# Reshaping a nanobody against Bacillus Gp8

The target is the Gp8 protein from Bacillus: MTQDELFEKYNTKLVQHLETFFDGAKVYQDVVQEDESKISTIAHVVFETGGFENLGSINYKQEVTVYYFSENREDLDVLQLKFMNSIKKTGHVCKKTHKDKMQKGNTEFFVDVITFELTRNITNVC

The starting nanobody, numbered sequentially along its chain: QLQLVETGGGLVKPGGSLRLSCVVSGFNITLTTMAWVRQAPGKELEWVSSIFSFLGSTYYEDSVKGRFTISTDNAKNTLYLQMSSLKPEDTAVYYCARNERFTVIDIGAIDHWGQGTQVTVSS

Every structure and every effect on binding here is computed rather than measured, with outcomes reflecting how a structure prediction model rates the interface.

## 1. T30I + I105G

With T30I + I105G, the modelled interaction is essentially unchanged, so the starting design remains the reference. In CDR1, isoleucine meets target V31 just as threonine does. In CDR3, I105 only grazes target Q103, which probably explains why its side chain seems dispensable.

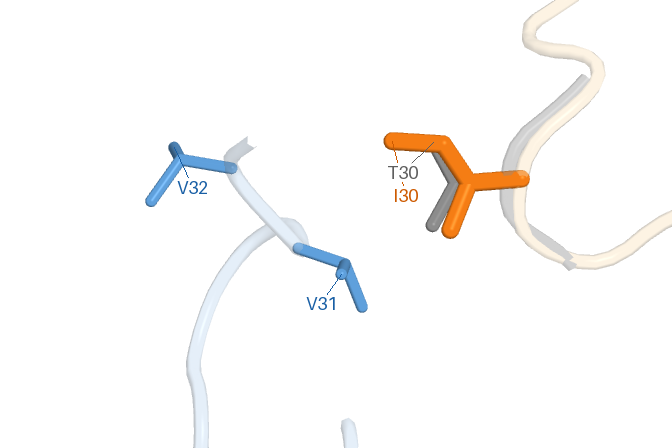
T30I beside target V31 and V32, with the old side chain in gray, the new one in orange and target residues in blue. Here and below, any dashes link polar atoms that lie close in one sampled model; the text follows the consensus of the predictions, so the two can differ.

## 2. L31R

L31R makes the modelled interaction much weaker and is dropped. This CDR1 leucine sits against target V46, E48, Y67 and F69, whereas the variant has no reliable placement. Arginine could in principle pair with E48, but its length and charge probably suit the largely hydrophobic surroundings poorly.

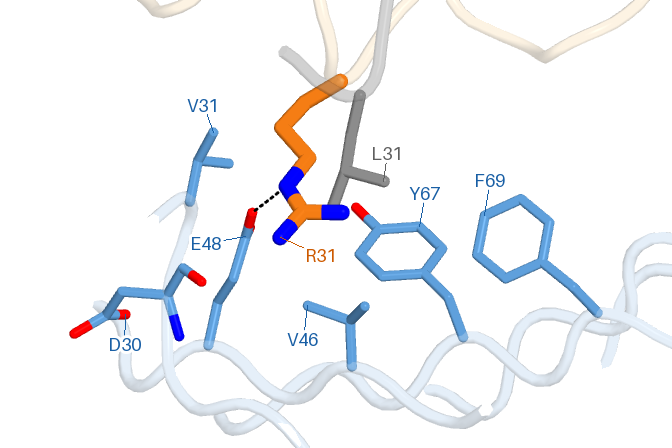
L31R with target V46, E48, Y67 and F69.

## 3. L55Y + F102L

L55Y + F102L is far inferior by the score, and the reference stays. Binder L55 touches target F69, M102 and V111, while binder F102 covers target Y67, D100, M102 and V113. The variant's position is too uncertain to read contacts from, and either the added bulk at 55 or the missing ring at 102 could be responsible.

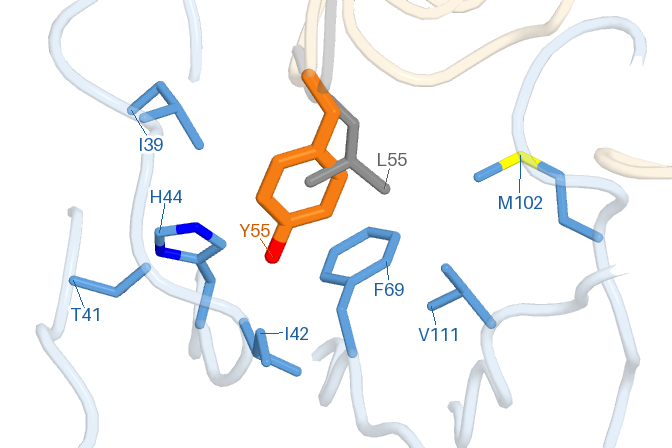
L55Y laid onto the reference pose, near target F69, M102 and V111.

## 4. T30V + S57F

The modelled interaction gets stronger with T30V + S57F, which becomes the reference. Valine keeps the contact with target V31. Where serine only brushes target G105, phenylalanine rests against target M102, K104 and V111, although binder L55 loses its own contact with M102. Covering these side chains with a ring is the likelier source of the gain, but neither replacement is tested alone.

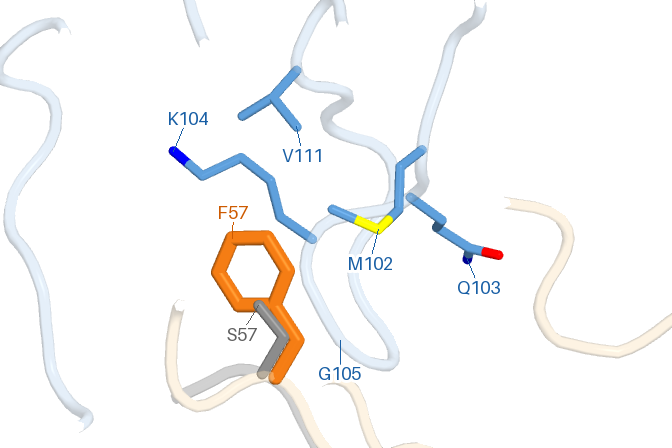
S57F with target M102, K104, G105 and V111.

## 5. S53P

S53P comes out about level by the score and is not kept. Neither serine nor proline at this CDR2 position makes lasting contact with the target. Binder R101 loses its contact with target H98 and its salt bridge to target D100, at no evident net cost.

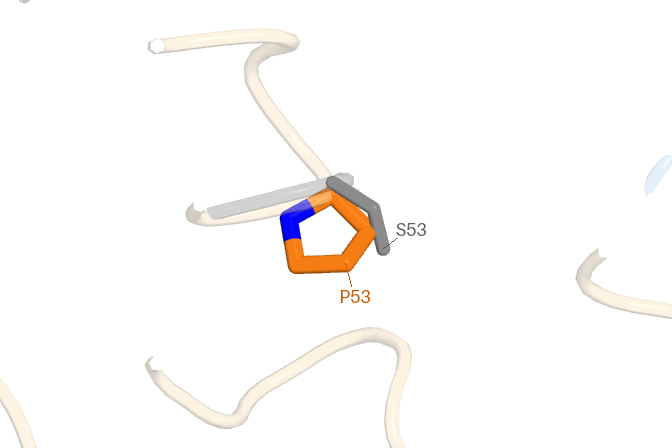
S53P, with no target residue close enough to draw.

## 6. V30I + F54Y + F57S

V30I + F54Y + F57S greatly weakens the modelled interaction and is discarded. Position 30 still meets target V31, but the nanobody shifts. Tyrosine 54 hydrogen-bonds to target H44 while giving up the phenylalanine's contacts with target Y28, Q33 and V46. Serine 57 trades the ring's packing for a hydrogen bond to the backbone of target Q103. The new polar contacts apparently fail to repay the lost packing.

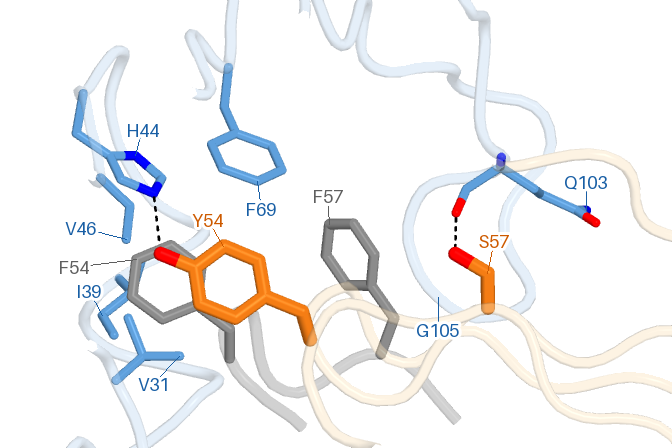
F54Y and F57S with target V31, H44, F69 and Q103.

## 7. T32H + F54Y + F57S

By the score, T32H + F54Y + F57S is far inferior, leaving the reference in place. Histidine 32 skims target E48 and Y67, where threonine has no stable contact. The nanobody shifts again, its Y54 and S57 form the same hydrogen bonds as in variant 6, and its Y59 lets go of target Q103 and G105. The two shared replacements are the likely cause, though their effects cannot be separated.

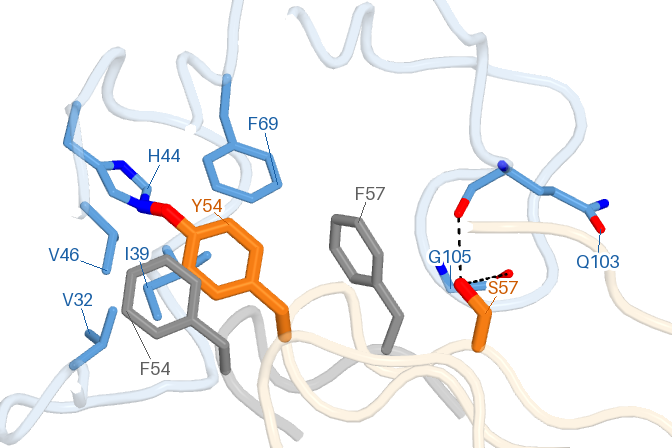
F54Y and F57S with target H44, F69, Q103 and G105.

## 8. V30T + F57D + I105D

V30T + F57D + I105D gives a much weaker modelled interaction and is set aside. No dependable arrangement of the complex emerges. Threonine 30 is tolerated in the starting design, so suspicion falls on the two aspartates, especially the one replacing the ring beside hydrophobic target M102 and V111.

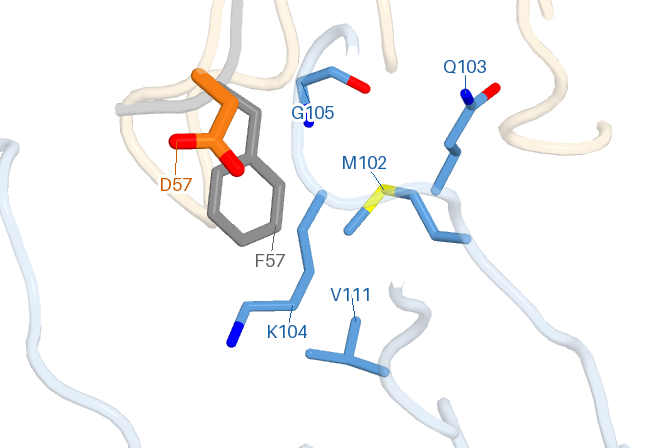
F57D laid onto the reference pose, near target M102, K104 and V111.

## 9. I105Y

I105Y leaves the modelled interaction about where it is, and the reference stands. Tyrosine turns a glancing contact with target Q103 into packing plus a hydrogen bond. The contacts do not explain why this brings no gain.

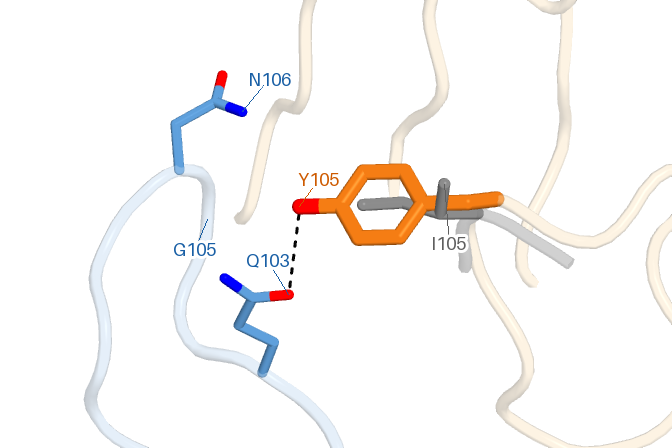
I105Y with target Q103, G105 and N106.

## 10. F54R + R101Q + F102Y

The modelled interaction gets far weaker with F54R + R101Q + F102Y, so none is retained. The variant cannot be placed with confidence. It introduces a charge where a ring faces target Y28, V31, V46 and F69, removes the arginine paired with target D100, and adds a hydroxyl to the ring beside target Y67 and V113. Any of these could contribute.

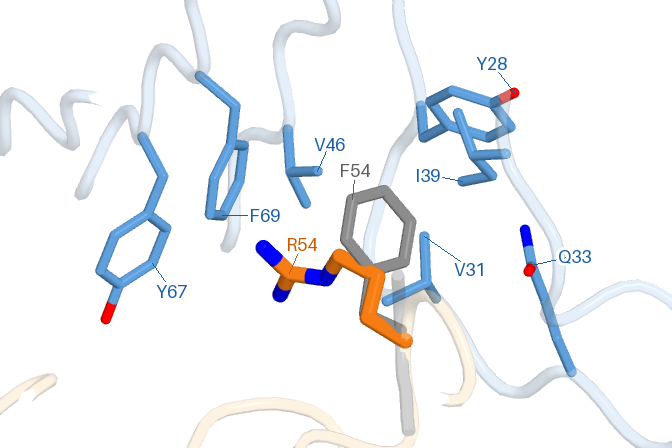
F54R laid onto the reference pose, near target Y28, V31, V46 and F69.

## 11. L55F

L55F is superior by the score and becomes the reference. Leucine at this stage touches only target F69, while phenylalanine also reaches target I39 and I42. The larger side chain probably fills this hydrophobic patch more completely, outweighing a lost contact between binder L31 and target E48.

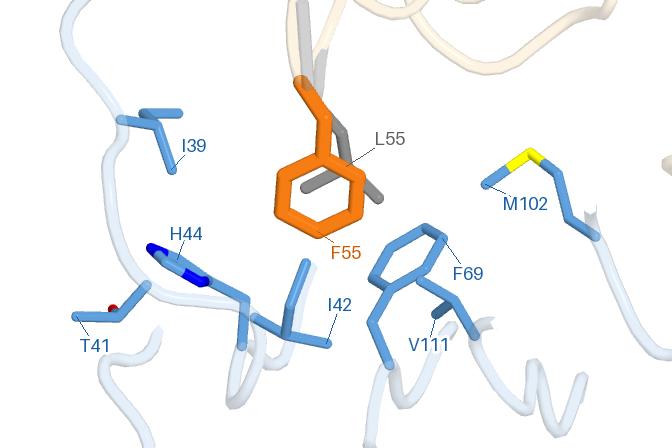
L55F with target I39, I42 and F69.

## 12. V30I + F55L + F57D

V30I + F55L + F57D sharply weakens the modelled interaction and is rejected. Position 30 keeps target V31, but leucine 55 no longer reaches target I39 or I42. Aspartate 57 lies against target K104 and G105, leaving target M102 and V111, and no salt bridge to the lysine appears. Losing both rings is the plausible explanation.

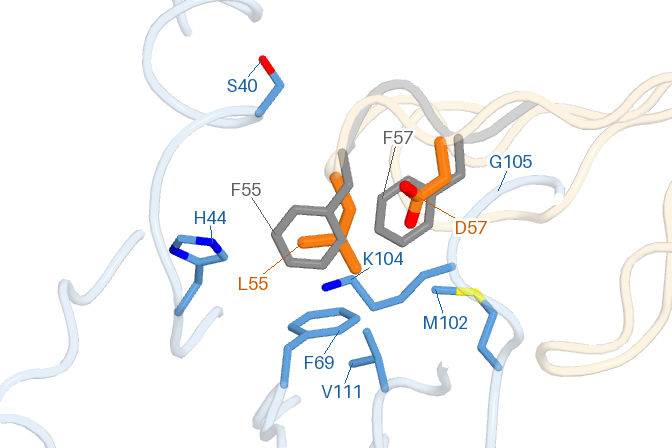
F55L and F57D with target F69, M102, K104 and V111.

## 13. L31I + T33I + S53P

With L31I + T33I + S53P, the modelled interaction gets stronger, and all three enter the reference. Isoleucine 31 keeps target V46 and Y67, exchanging target V31 and F69 for E48. Isoleucine 33 reaches target M102, where threonine has no lasting contact. Proline 53, like serine, only grazes target E36. Since S53P alone is neutral in an earlier background, the CDR1 pair probably matters more, perhaps through the added hydrophobic contact.

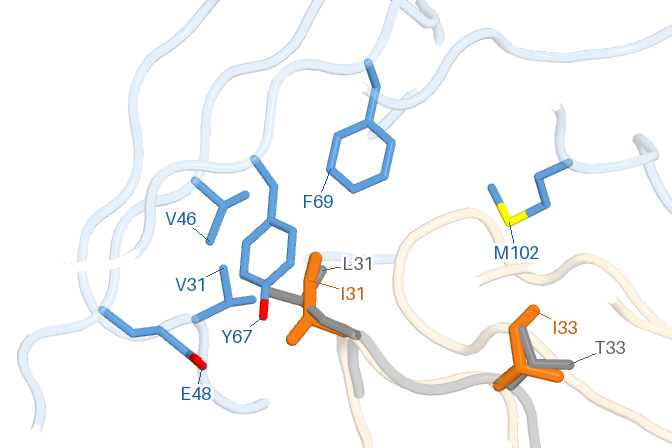
L31I and T33I with target V46, E48, Y67 and M102.

## 14. I31L + F55L + F57S

I31L + F55L + F57S, which restores three starting residues, is far inferior by the score and is dropped. Leucine 31 swaps target V46 for F69, while positions 55 and 57 keep only faint contacts. Binder I33 also loses target M102, and hydrogen bonds from binder T58 and R101 to target N106 and H98, respectively, disappear. The two rings may help seat the rest of the interface.

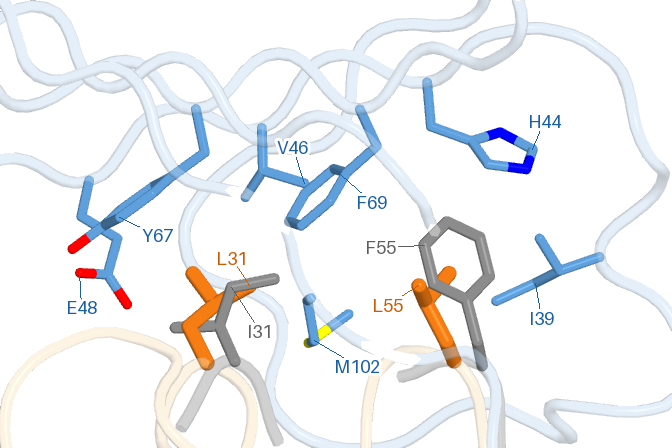
I31L and F55L with target I39, V46, E48, Y67 and F69.

## 15. F57Y + Y59Q

F57Y + Y59Q yields a weaker modelled interaction, so the reference holds. Tyrosine 57 keeps the phenylalanine's partners. Glutamine 59 hydrogen-bonds to the target backbone at G105 instead of Q103, and its packing moves toward target N106. Meanwhile, binder F54 and F55 both lose target I39, and F55 loses target I42. This loosening may explain the result, but either replacement could cause it.

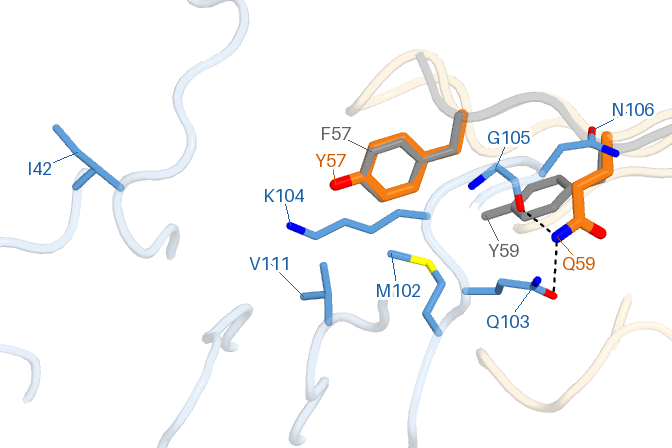
F57Y and Y59Q with target M102, Q103, G105 and N106.

## 16. F55Y + F57N + F102M

F55Y + F57N + F102M proves far inferior by the score and is not adopted. With no trustworthy pose, the new contacts are unknown. Two phenylalanines become more polar and a third becomes flexible methionine, which probably disturbs packing around target F69, M102 and Y67.

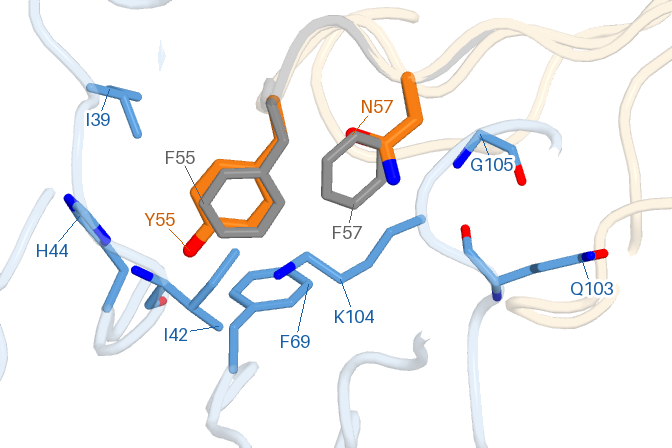
F55Y and F57N laid onto the reference pose, near target I39, I42, F69 and K104.

## 17. F54N

The modelled interaction gets weaker with F54N, and phenylalanine stays. Its ring touches target Y28, V31, I39, H44, V46 and F69, whereas asparagine offers only a hydrogen bond to H44. Binder N28 gains a hydrogen bond to the backbone of target D30, and binder F55 meets target H44, but these seem unable to replace such broad packing.

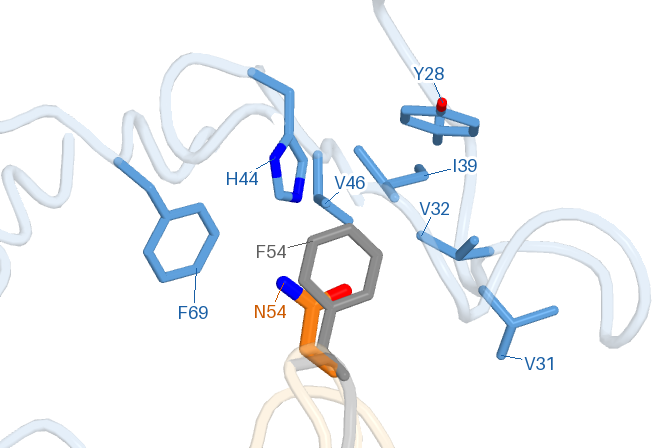
F54N with target Y28, V31, I39, H44, V46 and F69.

## What the predictions favor

The best design is variant 13, far superior to the start by the score and with a confidently predicted interface. It carries T30V + L31I + T33I + S53P + L55F + S57F.

Its sequence: QLQLVETGGGLVKPGGSLRLSCVVSGFNIVITIMAWVRQAPGKELEWVSSIFPFFGFTYYEDSVKGRFTISTDNAKNTLYLQMSSLKPEDTAVYYCARNERFTVIDIGAIDHWGQGTQVTVSS

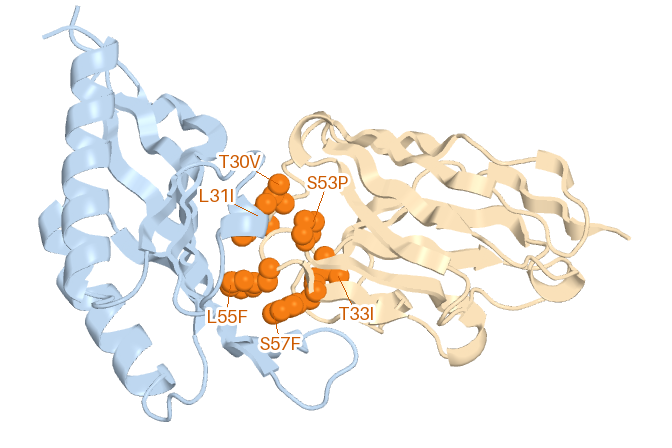
The final complex, with the target in pale blue, the binder in pale orange and side chains that differ from the start as orange spheres.

Above all, the predictions favor a cluster of nonpolar rings in CDR2. Binder F54 covers the patch around target Y28, V46 and F69, binder F55 reaches target I39 and I42, and binder F57 lies on target M102, K104 and V111. Single replacements support phenylalanine at 54 and 55, while the case for 57 rests on combinations.

In CDR1, the favored design places branched hydrophobic side chains at 30, 31 and 33, against target V31, V46 and M102 respectively. It also retains the packing of binder F52 and F102, and the hydrogen bonds from binder residues 58 to 60 to target Q103 and N106. Binder positions 53 and 105 look more forgiving, and the salt bridge from binder R101 may be dispensable.

The predictions argue against arginine at binder position 31 and against combinations that replace the phenylalanines at 54, 55, 57 or 102 with smaller or more polar side chains. On this surface, a new hydrogen bond appears to be a poor trade for a well-seated ring.